Scientist: A tryptophan on a target helix anchors this site, with other aromatic rings and an aspartate and arginine nearby. The target is a putative two-component response regulator from Sphingomonas, possibly just one domain: MSCTDVVKLLDGLRVLVVEDEPLIGMAVEEAIRDAGGLAEHVDSDRAAYSRLQDGARTLDALIVDVNLGEGTTGFDVARFARRLNARLPVVYLSGGPEEWATWFGVDDATFLAKPVTDAELVQTIARLSGREDGPPCQMPHPA

The starting design is a helical minibinder: QSINAFFKKNAKAIEKILKKYGLDLDVKKMLAEEVFLEAESQLSEQDFFKVEREIIREYNKSQ

The predicted pose of the binder on its target:
């Protein structure tokens, strides 16, 4: 049995990614998809509000950059999301100080400093969604 | 950069933001925590979120 038979950590989880920088958004999408998740990426606060209004309750997690340009912030987006889906797991991405989340973040959210590795991101989503790391892949050994 | 270092370096800009919403604080003499507690206690929720946005924007410009 190969390592490719192991159930992926984010299998079937629907994740909204709100990130105005296209290369970062694409990298986050790919990390989630590689882990078995269903990633949706929007590039602005306005697009995030529209998507959340259309069905926040279909989402299993929100990944949102604090800085979304000239409009509202990722903190605003997360507050809006939690009004529509009160238990939605939230991960903030930011190049700014971690202390922002203490004062501005929604309850029980996680703050990840940019740059974030794929492993950090995937493990964070998994923990917030009630998933644990899958069993380690075991190498065949000689008899 | 720590949030307190940012507040010290940018105290006048932060005071200007706060004054826009009717809050006159001596940011230079305060910890960021004290500023946020005072702003949260004295401003409407809507105005506090506007202060939040402006402070974050100021931080991003200072980087």
């Amino acid at each position: 049995m190969s390592c490719t038979d192991v159930v992926k950590l984010l299998d079937g989880l629907r994740v909204l990614v709100v990130e105005d920088e296209p290369l970062i958004g694409m990298a986050v999408e790919e990390a989630i998809r590689d882990a078995g998740g269903l990633a949706e990426h929007v590039d602005s606060d306005r697009a995030a509000y529209s998507r959340l209004q259309d069905g926040a309750r279909t989402l299993d997690a929100l990944i949102v950059d604090v800085n979304l340009g000239e409009g509202t912030t990722g903190f605003d987006v997360a507050r809006f999301a939690r009004r529509l889906n009160a238990r939605l797991p939230v991960v903030y991405l930011s190049g700014g100080p971690e202390e922002w989340a203490t004062w501005f973040g929604v309850d029980d959210a996680t703050f990840l400093a940019k740059p974030v590795t794929d492993a950090e991101l995937v493990q964070t989503i998994a923990r917030l969604s009630g998933r644990e790391d899958g069993p380690p892949c075991q190498m065949p050994h000689p008899a | 950069q720590s949030i307190n270092a940012f507040f010290k370096k940018n105290a006048k800009a932060i005071e200007k933001i706060l004054k826009k919403y009717g809050l006159d604080l001596d940011v230079k003499k305060m910890l960021a925590e004290e500023v946020f507690l005072e702003a949260e206690s004295q401003l409407s929720e809507q105005d506090f979120f506007k202060v939040e946005r402006e402070i974050i924007r100021e931080y991003n410009k200072s980087q």

Colleague: Every structure and binding effect here is computed rather than measured. The binder has 63 residues, so any higher number belongs to the target.

Scientist: I56, on binder helix 3, lies against V66, F75, W100 and F104. What does I56→M do?

Colleague: Predicted binding is weaker. Methionine keeps only F75 and W100, suggesting that branched isoleucine fits this hydrophobic patch better.

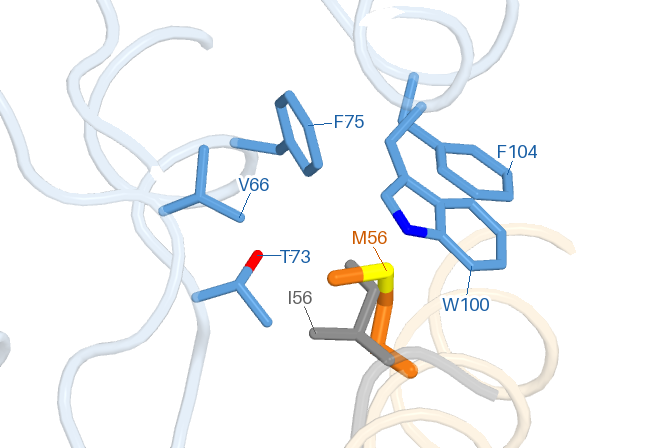
I56→M near V66, F75, W100 and F104, with the old side chain gray, the new orange and target residues blue. These views use one predicted model apiece and draw its polar contacts as dashes; only those that persist from model to model count as bonds in the text.

Scientist: On helix 2, F36 touches W100, W103 and F104, while helix 3's I55 meets W100. What about F36→M with I55→L?

Colleague: This variant comes out ahead in the prediction and becomes the best design so far. M36 gives up W100, L55 retains it, and I3, F6 and A32 gain tryptophan contacts. The helices may settle better around the rings, though neither change can be credited alone.

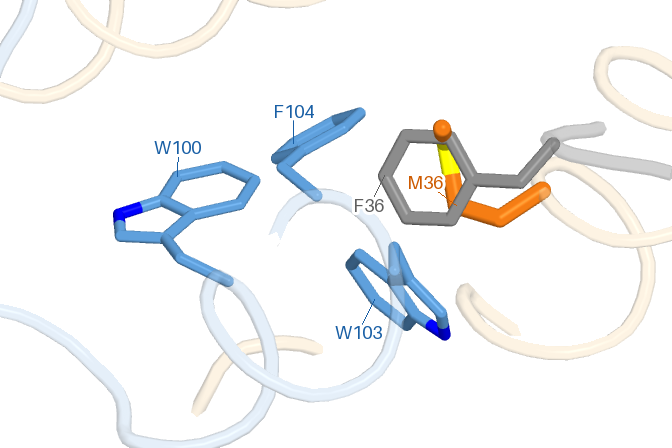
F36→M beside W100, W103 and F104.

Scientist: R53, on helix 3, touches T72 and forms a salt bridge with D76. And R53→P?

Colleague: It is predicted to be tolerated, with no gain, so arginine stays. Proline only grazes T73, which suggests the bridge is dispensable.

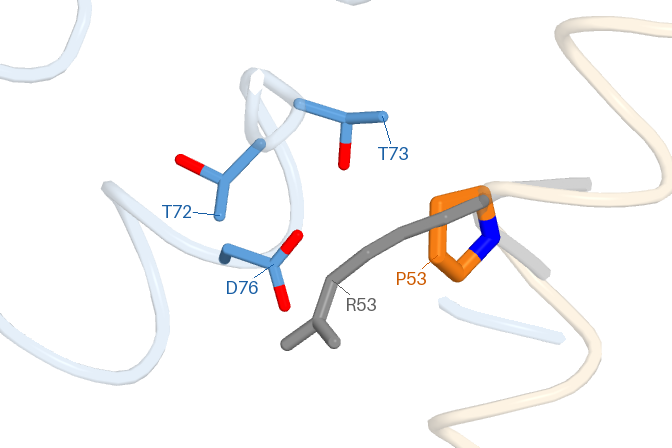
R53→P near T72, T73 and D76.

Scientist: Along that helix, F49 rests on R79. E52 hydrogen-bonds to T73, touches F75 and F104, and pairs with R79 near D76. I56 now meets V66, T73, F75 and W100. Suppose we combine F49→D, E52→Q and I56→F?

Colleague: Predicted binding is far weaker, with no reliable placement of the binder. Lost hydrophobic surface or crowding could be responsible, but there are no contacts to check.

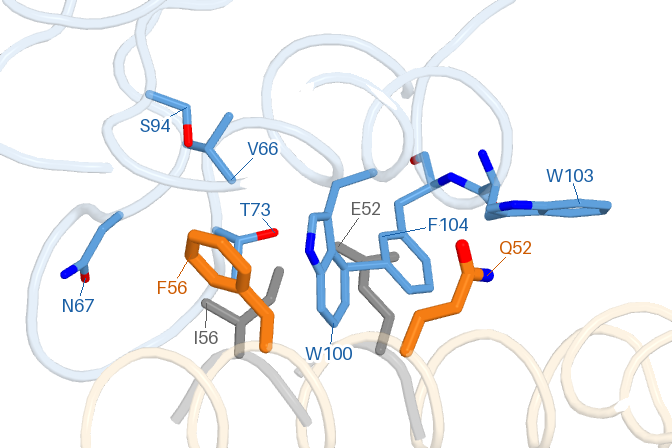
I56→F and E52→Q near V66, T73, W100 and F104.

Scientist: Neighboring F48 leans on F104, while E52 and R53 hold their salt bridges. How about F48→I, E52→D and R53→F?

Colleague: That falls far behind in the prediction. Again no dependable binding arrangement emerges, so the cause is unresolved.

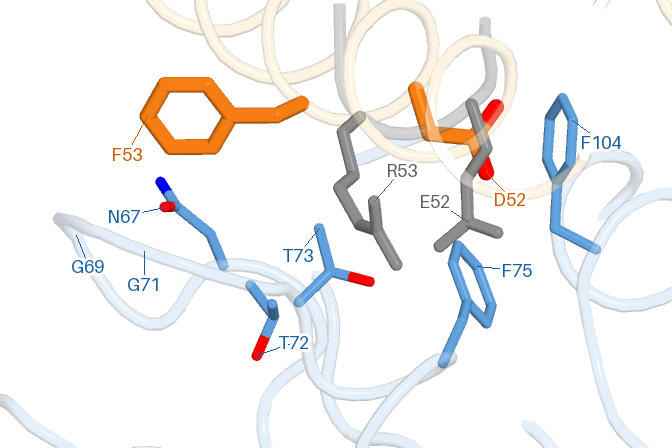
E52→D and R53→F near T72, T73, F75 and F104.

Scientist: E52 has both positive R79 and negative D76 nearby. What does E52→Q do alone?

Colleague: It is expected to enhance affinity, and it carries forward. Glutamine hydrogen-bonds to both T73 and D76 and still touches F75 and F104. Replacing charge repulsion with a hydrogen bond apparently outweighs losing the R79 bridge.

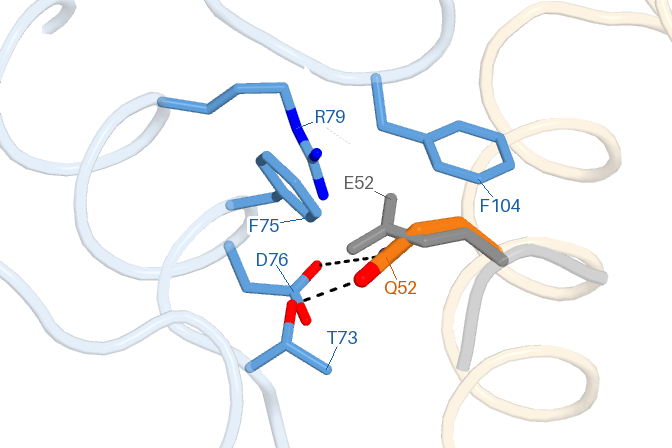
E52→Q among T73, F75, D76, R79 and F104.

Scientist: With Q52 bonded to T73 and D76, what follows from Q52→I?

Colleague: It is predicted to be severely damaging, and the binder's placement becomes uncertain. Isoleucine cannot make those side-chain hydrogen bonds, a plausible cause.

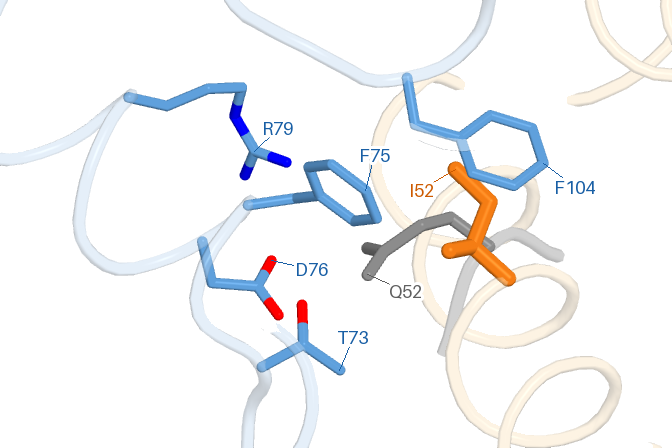
Q52→I near T73, F75 and D76.

Scientist: F7, on helix 1, only brushes W100 and W103, and L55 contacts W100. What about F7→Y with L55→F?

Colleague: Predicted binding is much weaker. Y7 hydrogen-bonds to W100 and F55 still touches it, but W103 trades I3 and A32 for other partners. The added bulk may disturb the fit.

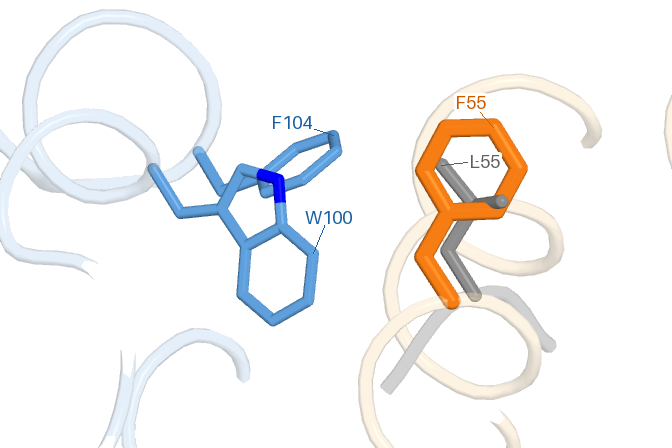
L55→F beside W100 and F104.

Scientist: A32, on helix 2, touches W103, and Y59, on helix 3, covers G96, P97 and W100. How do A32→M and Y59→L fare?

Colleague: They are expected to reduce affinity sharply. Both positions keep their partners, yet I3 loses W103 and Q52 loses its bond to D76, so the harm may be indirect.

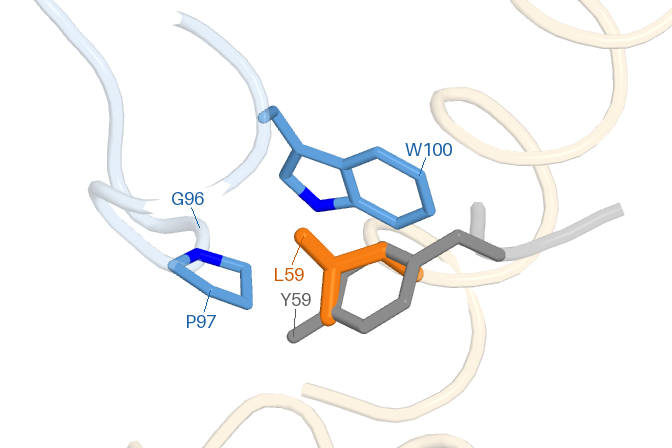
Y59→L against G96, P97 and W100.

Scientist: N60, on helix 3, hydrogen-bonds to N67, while F7 skims the tryptophans. What if F7→Y comes with N60→K?

Colleague: The pair comes out far behind in the prediction. Y7 remains peripheral, K60 loses the hydrogen bond, and F6 and L55 leave W100. Both variants containing Y7 fare badly, but neither isolates it.

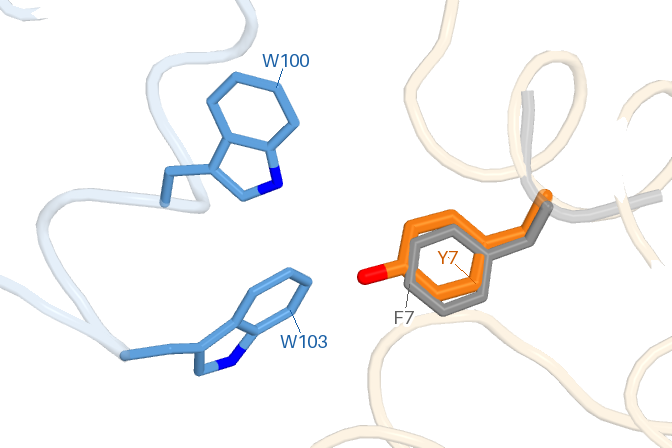
F7→Y near W100 and W103.

Scientist: F49 now touches R79 and F104, and Q52 bonds to T73 and D76. And F49→Y with Q52→E?

Colleague: Predicted binding is weaker. Y49 loses F104, and glutamate regains the R79 bridge along with its likely repulsion from D76. That fits the earlier preference for glutamine.

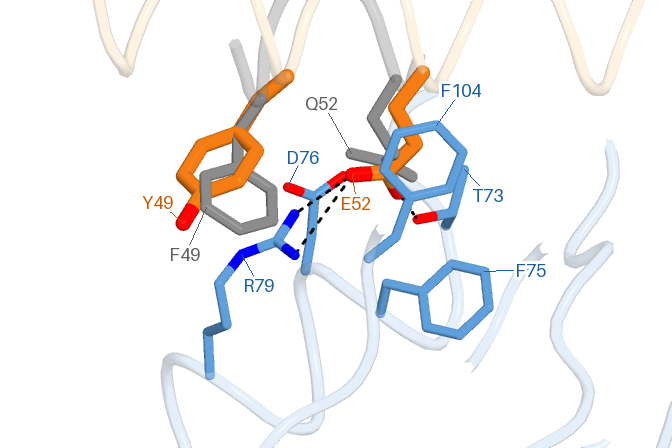
Q52→E and F49→Y near D76, R79 and F104.

Scientist: A32 contacts W103, E40 on helix 2 has no steady partner, and R53 meets T72 and D76. What about A32→P, E40→K and R53→V?

Colleague: Together they are predicted to be advantageous, giving a new best design so far. P32 scarcely reaches W103, K40 has no lasting contact, and V53 skims G71, T73 and D76. These contacts don't explain the gain, though the salt bridge again looks unnecessary.

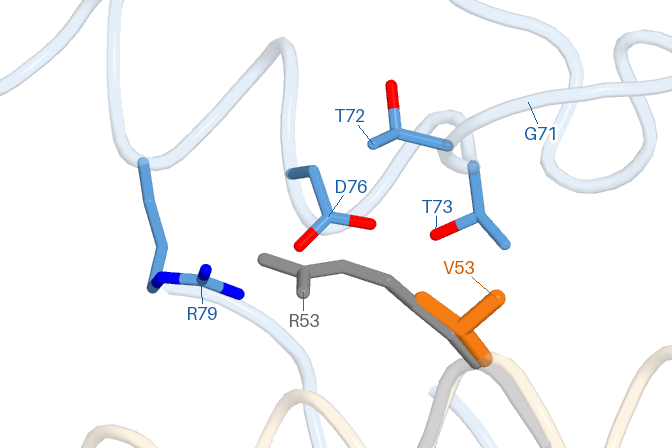
R53→V near G71, T72, T73 and D76.

Scientist: Q52 still bonds to T73 and D76. How does Q52→R compare?

Colleague: Predicted binding is far weaker. Arginine forms a salt bridge with D76 but loses T73 and approaches positive R79. Either charge at this position seems to meet a repelling neighbor.

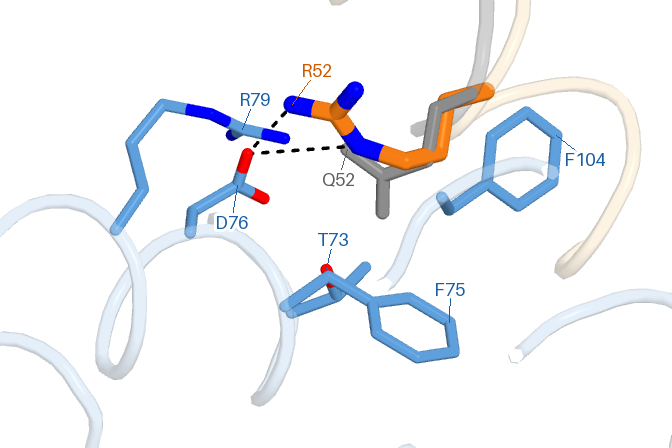
Q52→R among T73, D76 and R79.

Scientist: F48 sits against F104. What happens with F48→T?

Colleague: It is expected to reduce affinity. Threonine hardly reaches F104, and F49 loses that contact too, probably leaving the ring less covered.

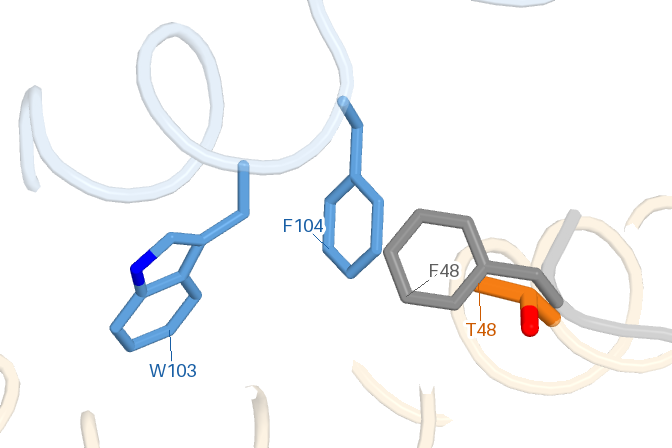
F48→T beside W103 and F104.

Scientist: M36 touches W103 and F104, I56 touches F75 and W100, and adjacent R57 bonds to G71's backbone. What of M36→V, I56→Y and R57→N?

Colleague: The combination is predicted to be very damaging. V36 keeps its partners, Y56 leaves F75 while meeting V66, N67 and T73, and N57 loses the backbone bond. An oversized ring or the shorter reach of asparagine could contribute.

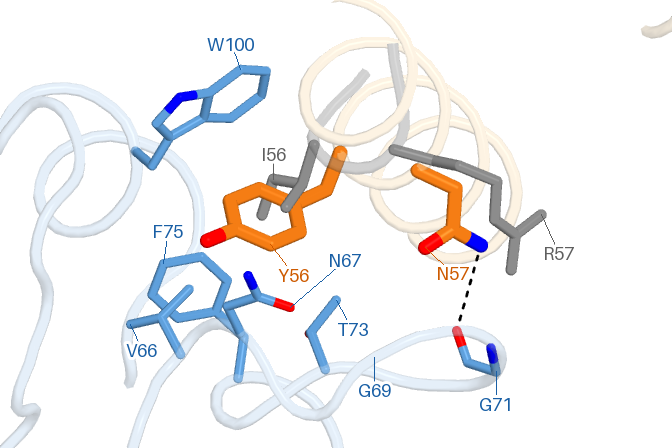
I56→Y and R57→N near V66, N67, G71, F75 and W100.

Scientist: With M36 on W103 and F104, what about M36→L alone?

Colleague: It comes out about level in the prediction, so methionine stays. Leucine keeps only W103, but new contacts from F7, L37 and I56 may compensate.

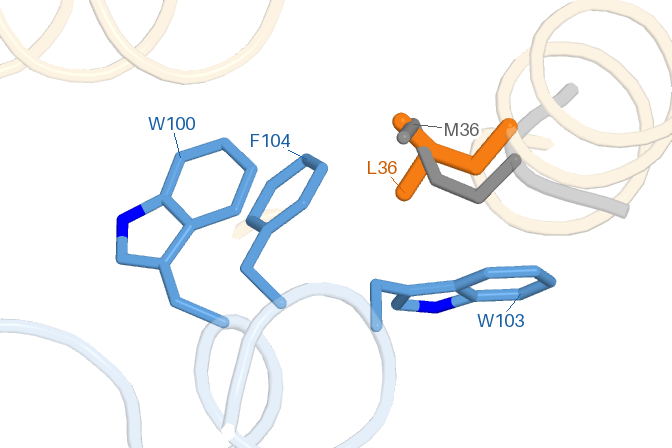
M36→L beside W100, W103 and F104.

Scientist: Besides its hydrogen bonds, Q52 lies against F75 and F104. And Q52→Y?

Colleague: Predicted binding is much weaker. The binder shifts, and tyrosine touches F75, W100 and F104 while bonding to A101's backbone instead of T73 and D76. It is probably too large for glutamine's niche.

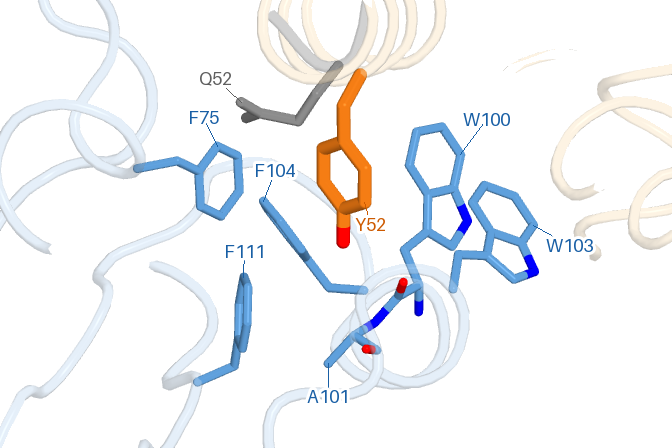
Q52→Y near F75, W100, A101 and F104, with the old binder overlaid on the new pose.

Scientist: F48 meets F104, Y59 covers P97 and W100, and N60 now only brushes N67. How about F48→Y, Y59→N and N60→D?

Colleague: This variant lands far behind in the prediction. Y48 bonds to W103's backbone and D60 to N67, but N59 loses P97. The added hydrogen bonds may not repay the lost ring packing.

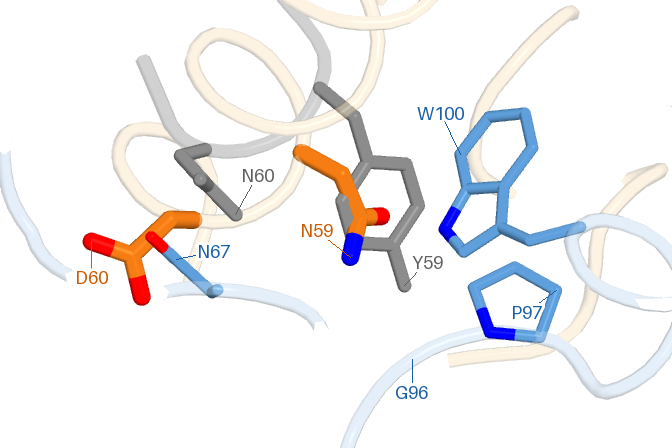
Y59→N and N60→D near N67, P97 and W100.

Scientist: Which design is best overall?

Colleague: The one carrying A32→P, F36→M, E40→K, E52→Q, R53→V and I55→L. Its interface is confidently modelled, and predicted binding is far stronger than at the start: QSINAFFKKNAKAIEKILKKYGLDLDVKKMLPEEVMLEAKSQLSEQDFFKVQVELIREYNKSQ

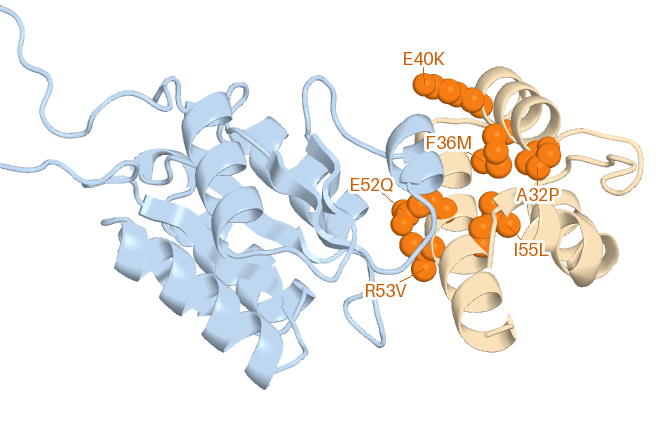
The final complex, with the target pale blue, the binder pale orange and changed side chains as orange spheres.

Scientist: So what does this target want from a binder?

Colleague: The predictions favor hydrophobic cover for its aromatic rings: I3, F6, L55, I56 and Y59 around W100, I56 also on F75, I3 and M36 on W103, and F48 and F49 on F104. Position 36 accepts methionine or leucine, while 56 does best with isoleucine among the residues tried. Y59 also covers P97, and R57 reaches the G71 backbone.

The clearest preference is glutamine at 52, a neutral amide that bonds to T73 and D76 without repelling R79. The predictions argue against charged, purely hydrophobic or bulky replacements there, against shrinking F48 and, less certainly, against rings at 55 and 56. An extra salt bridge or hydrogen bond is no guarantee of stronger predicted binding.